Nanobody variants against a Bacteroidota DUF4286 protein

The target, a DUF4286 domain-containing protein from Bacteroidota (possibly one domain of it): MYLQNVTFNIDTQAEVEFLSWMKTQHIPEIMATGLPTNFKILKLLTEVHNGGSTYSFQYAFETKQHYDIYEAIHFDGLIAKVDARYKGKYVFFASLLQEMDV

The starting nanobody: EVQLLESGGGEVQPGGSLRLSCAASGFTFSDYSMSWYRQAPGKQREWVSVILTEGSIYYAESVKGRFTISRDNAKNTLYLQMSSLRAEDTAVYYCVRLRKPGRIYISGDVSYWGQGTLVTVKP

The two are predicted to dock like this:
Amino acid sequence: MYLQNVTFNIDTQAEVEFLSWMKTQHIPEIMATGLPTNFKILKLLTEVHNGGSTYSFQYAFETKQHYDIYEAIHFDGLIAKVDARYKGKYVFFASLLQEMDV
Amino acid sequence: EVQLLESGGGEVQPGGSLRLSCAASGFTFSDYSMSWYRQAPGKQREWVSVILTEGSIYYAESVKGRFTISRDNAKNTLYLQMSSLRAEDTAVYYCVRLRKPGRIYISGDVSYWGQGTLVTVKP
């Protein structure tokens, strides 16, 4: 199983509205691509307070191929919608993780 | 400055073939996944094919078996070999450099698009 982890640091003035928009609009659109199977929203609690709040948005993919298609076709367009709405109010970092057996 | 320059477009008969090229400069070409998109008149941009840095290749269903994507990292060039062309393949074709995973991005950070090359399939 593969996990795309998208970490946002969002200005605190935008935080409440950002989470609401993510939950009601953006994440539903991401899931509607049919490529991620699940998502999680996590707040970073062990952060330095610096005018922003940090959230991890995690999207699960059954196969590497589903992720590669999602990244190639959808991700840039989806992240552009975040930029259009929150220009200058955020930074983000995205990475792909593989779940390892223990 | 990142630049992507497409070439090889033109008119072709149905069933014909064309080879598109995209000359890349201003970045380390081999570090980036590359993609082709197309836009027919009055339609939205449509994904065509992608080649990943590790060599995996994917095609849109509408072109699978007819189009072949490839790259030459020594020449900083992306290719699209098109065969069995149909009227529905008429479009402007764009070379696209995809974003890398694992980078910190700020407002305005997007994939890079070339200017496009026109492919017209006419009898």
């Amino acid at each position: 199983m593969y996990l795309q982890n998208v970490t946002f640091n969002i200005d605190t003035q935008a935080e409440v509205e950002f989470l609401s928009w993510m939950k009601t609009q953006h994440i539903p659109e991401i899931m509607a691509t049919g490529l991620p199977t699940n998502f999680k929203i996590l707040k970073l609690l062990t952060e330095v307070h610096n005018g922003g709040s940090t959230y991890s948005f995690q999207y699960a993919f059954e196969t590497k191929q589903h992720y590669d298609i999602y990244e190639a076709i959808h991700f840039d367009g989806l992240i552009a919608k975040v930029d259009a709405r929150y220009k200058g109010k955020y930074v983000f970092f995205a990475s792909l993780l593989q779940e390892m057996d223990v | 400055e990142v630049q992507l320059l497409e070439s090889g477009g033109g008119e072709v008969q149905p069933g014909g073939s064309l080879r598109l090229s995209c000359a890349a400069s201003g970045f380390t070409f081999s570090d980036y996944s590359m993609s082709w998109y197309r836009q027919a008149p009055g339609k939205q941009r449509e994904w065509v094919s992608v080649i990943l840095t590790e060599g995996s290749i994917y095609y849109a269903e509408s072109v699978k078996g007819r189009f072949t994507i490839s790259r030459d990292n020594a020449k900083n060039t992306l290719y699209l070999q098109m065969s069995s062309l149909r009227a529905e393949d008429t479009a402007v074709y764009y070379c696209v450099r995809l974003r890398k995973p694992g980078r910190i991005y700020i407002s305005g950070d997007v994939s890079y698009w070339g200017q496009g090359t026109l492919v017209t399939v006419k009898p």

The site spans a helical stretch of the target, roughly Tyr67 to Asp83, a loop from Tyr86 to Lys89, and a strand from Tyr90 to Ser95. The nanobody's framework and CDR2 meet the helical stretch, while CDR3 reaches all three parts. Numbering is sequential along each chain and follows no antibody scheme.

Every structure and outcome here comes from computational prediction, not from an assay. All swaps are in the binder, and each variant is built on and compared with the best design so far, the incumbent.

Problem: What do Y58T in CDR2 and R99L and S107E in CDR3 do together?

Solution: Predicted affinity is lower. In the incumbent, Tyr58 and Ser107 hydrogen-bond to target Asp68 and Asp83 respectively, and Arg99 forms a salt bridge with target Asp76. A glutamate near Asp83 could be repelled, but the variant has no reliable pose to confirm this.

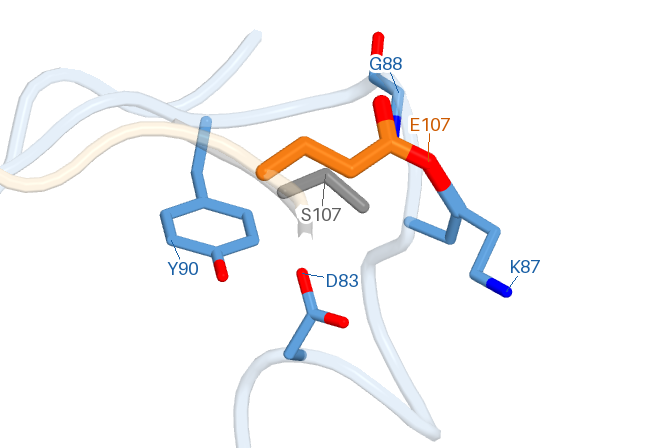
S107E, with the old side chain gray, the new one orange, and target Asp83, Lys87, Gly88 and Tyr90 blue. Each close-up shows one of several predicted models, with close polar atoms joined by dashes; some don't hold up in repeat predictions, and the text doesn't count them.

Problem: How does the combination of Y58F, R99A and Y105T fare?

Solution: This variant is expected to be a weaker binder. It removes Tyr58's hydroxyl, Arg99's charge and the CDR3 Tyr105 ring that rests against target Phe92. Its placement is uncertain, and any of these losses could matter.

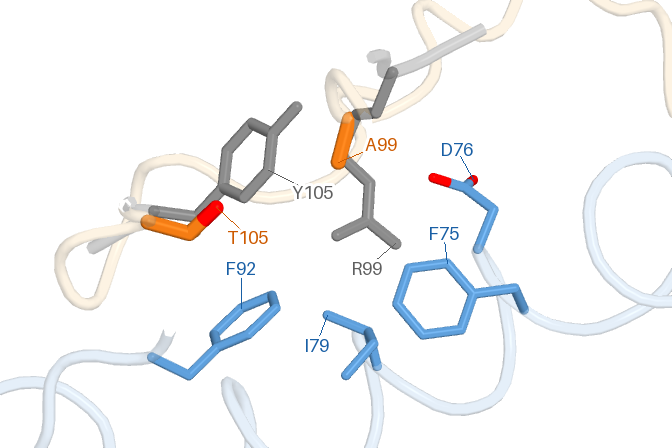
Y105T and R99A near target Phe75, Asp76, Ile79 and Phe92.

Problem: What follows from R103I alone, in CDR3?

Solution: The predicted effect is negative. Binder Arg103 only grazes target Phe92, Phe93 and Ala94, and the isoleucine variant cannot be placed with confidence. The contacts do not explain this result.

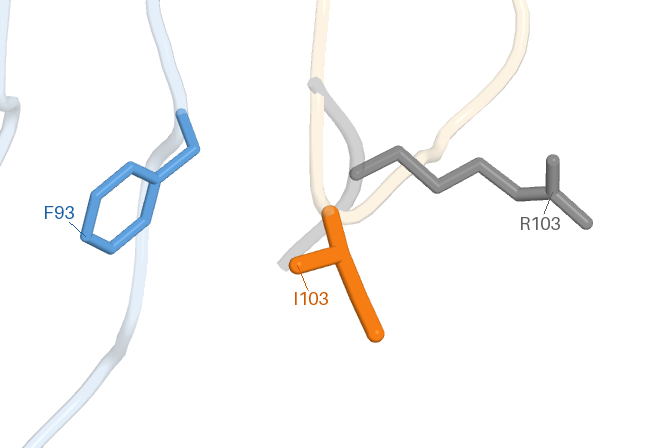
R103I beside target Phe93.

Problem: What happens with R99K, Y105S and S111Y, all in CDR3?

Solution: The set is predicted to diminish binding. Lysine keeps Arg99's charge, but serine lacks Tyr105's ring, and a bulky tyrosine replaces the Ser111 that hydrogen-bonds to target Asp76. The new contacts are unclear, and no swap can be singled out.

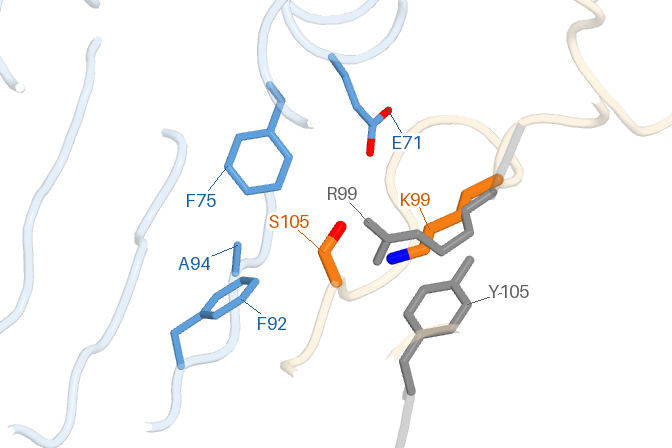
Y105S and R99K near target Glu71, Phe75, Phe92 and Ala94, with the old binder laid onto the new pose.

Problem: How does G108K in CDR3 compare with the incumbent?

Solution: Its predicted affinity is lower. The backbone of binder Gly108 hydrogen-bonds to target Asp83. Glycine allows tight turns and close approaches that lysine may obstruct, though no dependable pose shows this.

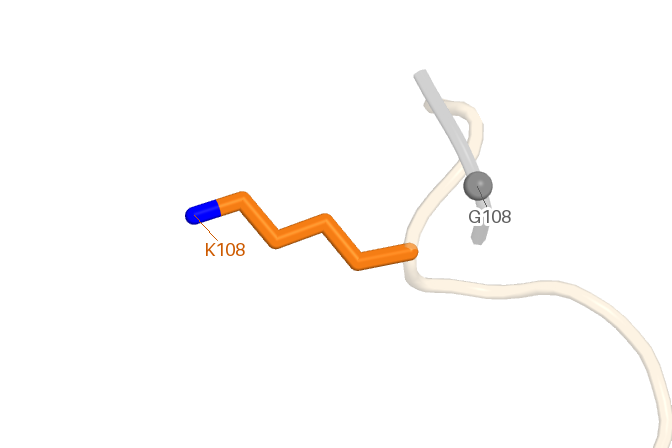
G108K, with the old binder laid onto the new pose and no target residue close enough to draw.

Problem: What does Y58K do by itself?

Solution: A weaker binder is expected. Binder Tyr58 lies against target Gln65 and Asp68 and hydrogen-bonds to the latter. Lysine might seem a natural partner for that aspartate, yet no trustworthy pose emerges, suggesting that charge cannot replace the ring's packing.

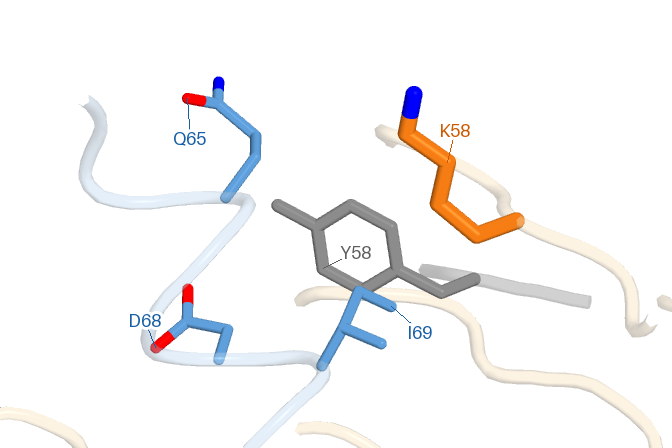
Y58K with target Gln65, Asp68 and Ile69.

Problem: What does R99I do by itself?

Solution: It is predicted to boost binding, and this variant becomes the incumbent. Arg99 touches target Asp76 and Ile79 and forms a salt bridge with the former. Ile99 gives up the bridge, keeps both neighbours, adds target Phe75 and Phe92, and hydrogen-bonds to Asp76 through its own backbone. Filling this hydrophobic patch between helix and strand appears to be worth more than the charge pair.

Elsewhere, binder Val110 gains packing against target Ile79, while binder Ser107 settles against target Gly88 and pairs its backbone with that of target Tyr90.

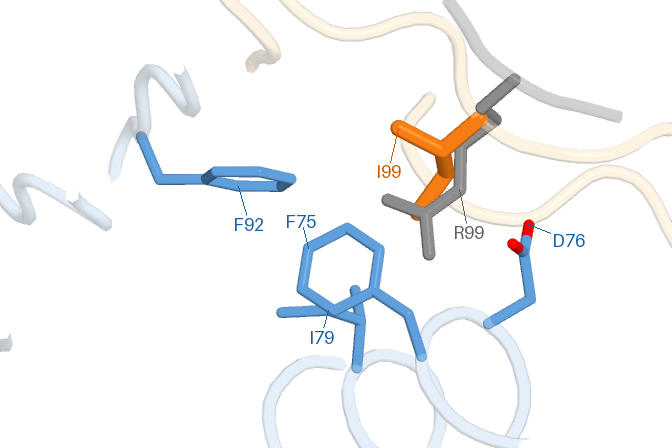
R99I among target Phe75, Asp76, Ile79 and Phe92.

Problem: With Ile99 in place, what comes of L52T in CDR2 plus P101S and R103E in CDR3?

Solution: Predicted affinity is higher, and all three swaps carry forward. Pro101 only brushes the target, whereas Ser101 hydrogen-bonds to target Tyr67 and Glu71. Binder positions 52 and 103 remain marginal, near target Ala72 and the strand respectively. Binder Val50 and Tyr58 gain packing with target Ala72, and Tyr58 also with target Ile69, while framework Tyr37 loses a hydrogen bond to the backbone of target Ile73. Serine's new bonds are a plausible cause, but its effect is not isolated.

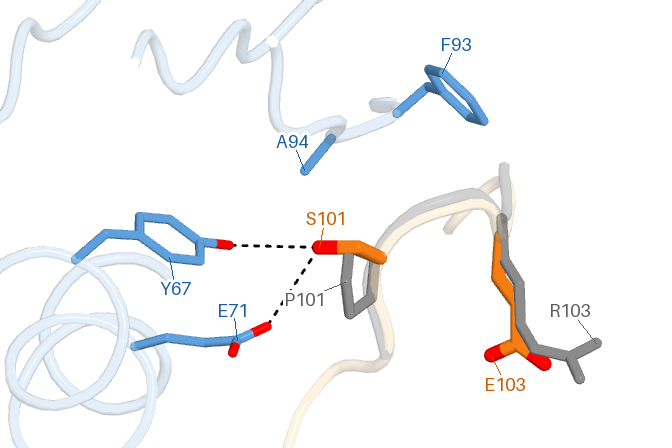
P101S and R103E near target Tyr67, Glu71, Phe93 and Ala94.

Problem: Where do the CDR3 swaps I99Y, I104E and Y105R lead?

Solution: The predicted effect is strongly negative. Binder Ile99 and Tyr105 both press against target Phe92, while Ile104 skims the strand. Tyrosine may be too large at 99, and the new charges may suit this aromatic surface poorly, but the variant's arrangement is unresolved.

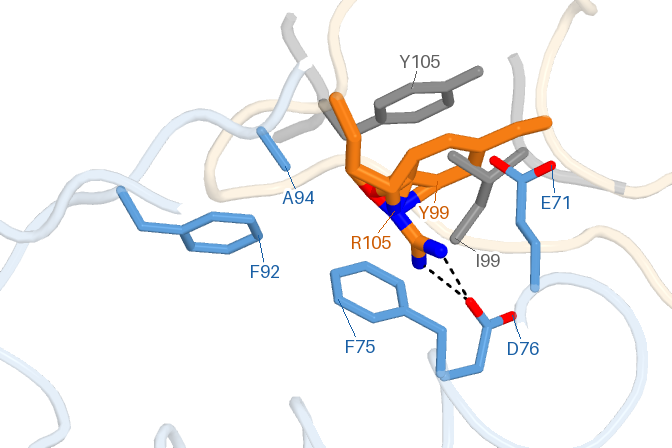
I99Y and Y105R near target Glu71, Phe75, Asp76 and Phe92, with the old binder laid onto the new pose.

Problem: What about I99M, G102I and S107D?

Solution: This is expected to be a far weaker binder, and its pose is uncertain. In the incumbent, Gly102 and Ser107 pair backbones with target Ala94 and Tyr90, and Ser107 also bonds to target Asp83. Isoleucine could distort the pairing, aspartate could repel Asp83, and flexible methionine could fit Ile99's patch less snugly.

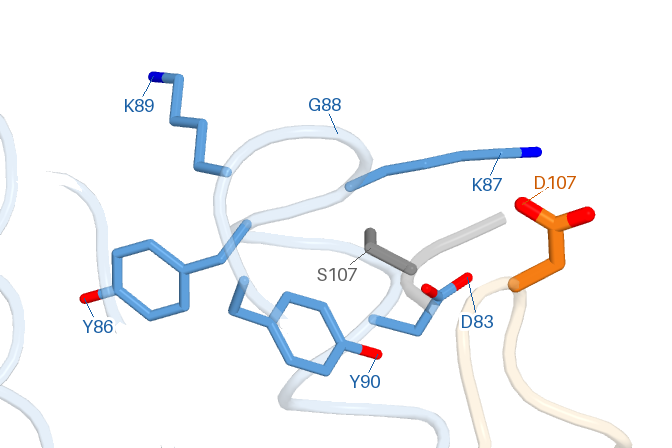
S107D with target Asp83 and Tyr86 through Tyr90.

Problem: How do Y58R, E103D and Y105P act together?

Solution: Predicted affinity is much lower. Binder Tyr58 now rests on target Ile69, Ala72 and Ile73, a nonpolar surface unlikely to favor arginine. Proline lacks both Tyr105's ring and the amide hydrogen that its backbone bond to target Phe92 may need. Binder Glu103 makes little contact. With no firm pose, these explanations remain inferences.

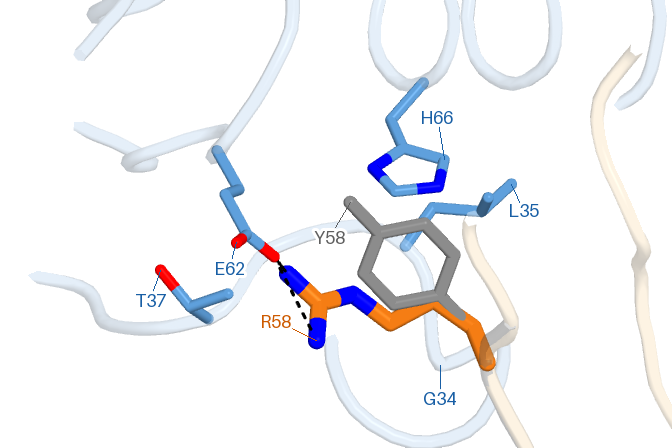
Y58R near target Gly34, Leu35, Thr37, Glu62 and His66, with the old binder laid onto the new pose.

Problem: What happens when I99R restores the starting residue?

Solution: The swap is predicted to diminish binding. Arg99 touches only target Asp76, without a salt bridge, and Ile99's hydrophobic contacts disappear. Binder Tyr58, Leu98 and Ser101 lose contacts with target Ala72, Asp76 and Tyr67 respectively. Gains elsewhere, including a salt bridge from binder Glu54 to target Lys64, apparently do not compensate. Isoleucine is thus favored over arginine in both backgrounds.

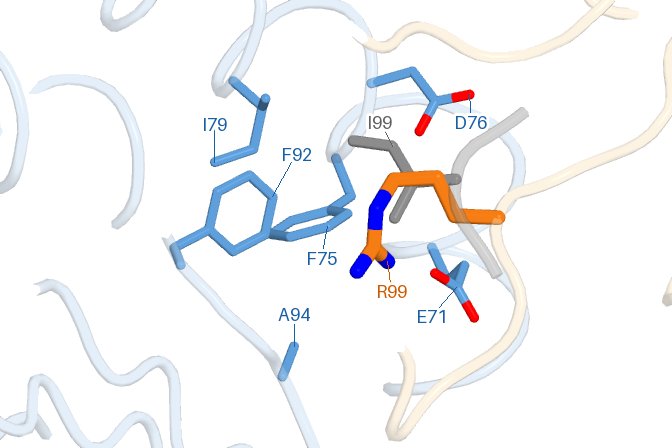
I99R with target Phe75, Asp76, Ile79 and Phe92.

Problem: What is the effect of Y105V, G108A and S111W?

Solution: A much weaker binder is expected. Valine offers target Phe92 less surface than Tyr105 does, and alanine may crowd Gly108's backbone bond to target Asp83. Tryptophan adds great bulk where Ser111 lightly meets target Ala80 and Asp83. The variant cannot be positioned reliably, so the cause stays open.

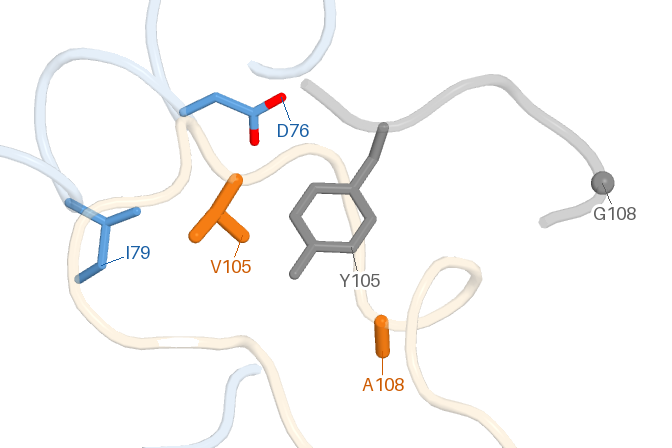
Y105V and G108A near target Asp76 and Ile79, with the old binder laid onto the new pose.

Problem: How does the incumbent respond to L98F, S101K and S111K in CDR3?

Solution: They are predicted to diminish binding sharply. Binder Leu98 sits against target Ala72 and Asp76, Ser101 bonds to target Tyr67 and Glu71, and Ser111 lies near target Ala80. Every replacement is larger, so crowding may outweigh any attraction of the lysines to nearby acids, although the new contacts are unknown.

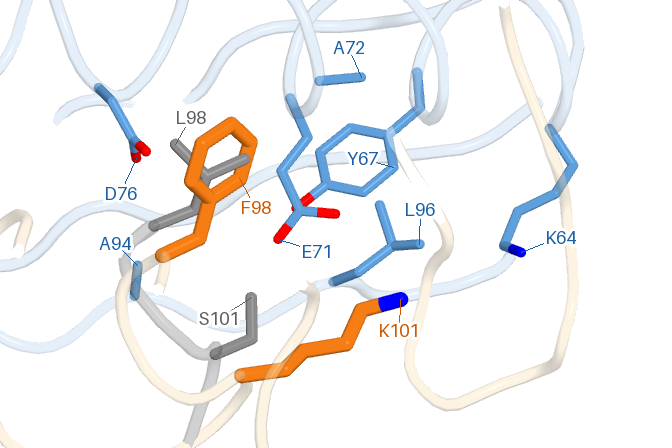
S101K and L98F near target Tyr67, Glu71, Ala72 and Asp76.

Problem: What does S111P do alone?

Solution: The predicted effect is strongly positive, making this variant the incumbent. Where Ser111 makes only glancing contact, Pro111 nestles against target Asp76 and Ala80. Its compact ring seems to fit the helix surface and may also stiffen CDR3. The gain comes despite binder Leu98 losing its packing with target Ala72, and binder Ser101 and Ser107 losing hydrogen bonds to target Tyr67 and the backbone of target Tyr86 respectively.

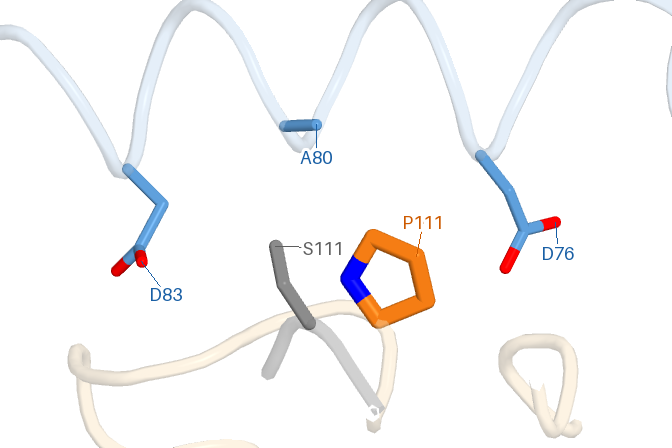
S111P beside target Asp76, Ala80 and Asp83.

Problem: With Pro111 in place, what do S101P, E103Y and Y105R do?

Solution: Predicted affinity is far lower. Binder Ser101 and Glu103 now touch the target only lightly, whereas Tyr105 both packs against target Phe92 and pairs with its backbone. Losing that ring is a reasonable suspect, but the swaps come together and the pose is doubtful.

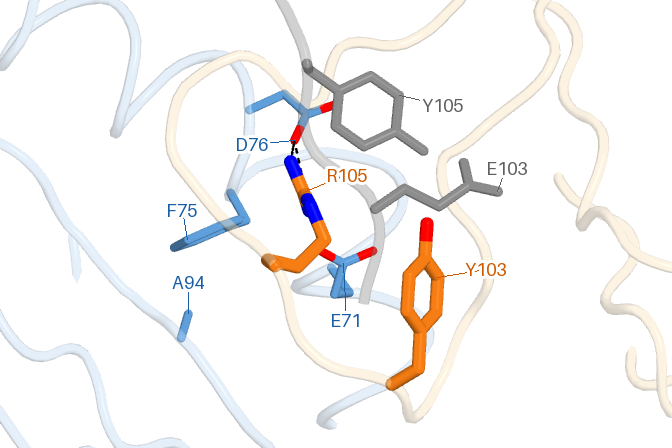
Y105R and E103Y near target Glu71, Phe75, Asp76 and Ala94, with the old binder laid onto the new pose.

The best design overall carries L52T, R99I, P101S, R103E and S111P, and is expected to be a far stronger binder than the start: EVQLLESGGGEVQPGGSLRLSCAASGFTFSDYSMSWYRQAPGKQREWVSVITTEGSIYYAESVKGRFTISRDNAKNTLYLQMSSLRAEDTAVYYCVRLIKSGEIYISGDVPYWGQGTLVTVKP

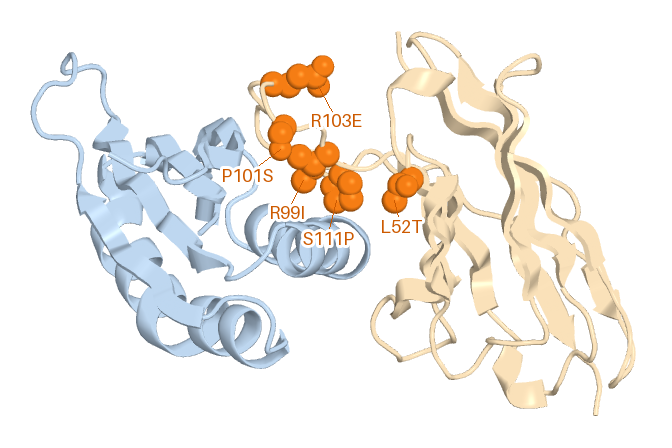
The final complex, with the target pale blue, the binder pale orange, and side chains that differ from the start as orange spheres.

Against this target, the predictions favor compact nonpolar side chains at two CDR3 positions: isoleucine at 99, against target Phe75, Ile79 and Phe92, and proline at 111, against target Asp76 and Ala80. Single swaps support both, whereas binder Thr52, Ser101 and Glu103 are supported only as a group. Binder Trp47, Val50 and Tyr58 supply aromatic and nonpolar cover for target Ile69, Ala72 and Ile73.

The predictions also favor keeping the backbone bonds from binder Gly102, Tyr105 and Ser107 to target Ala94, Phe92 and Tyr90, with small residues at 107 and 108 near target Asp83. Binder Asp109 adds a salt bridge to target Lys87. They disfavor positive side chains at 58, lysine at 108 and isoleucine at 103. Acids at 107, bulk at 111 and replacements for Tyr105 also look best avoided, though these appear only alongside other swaps. Despite the site's many acidic residues, close packing and backbone pairing seem to serve predicted binding better than added positive charge.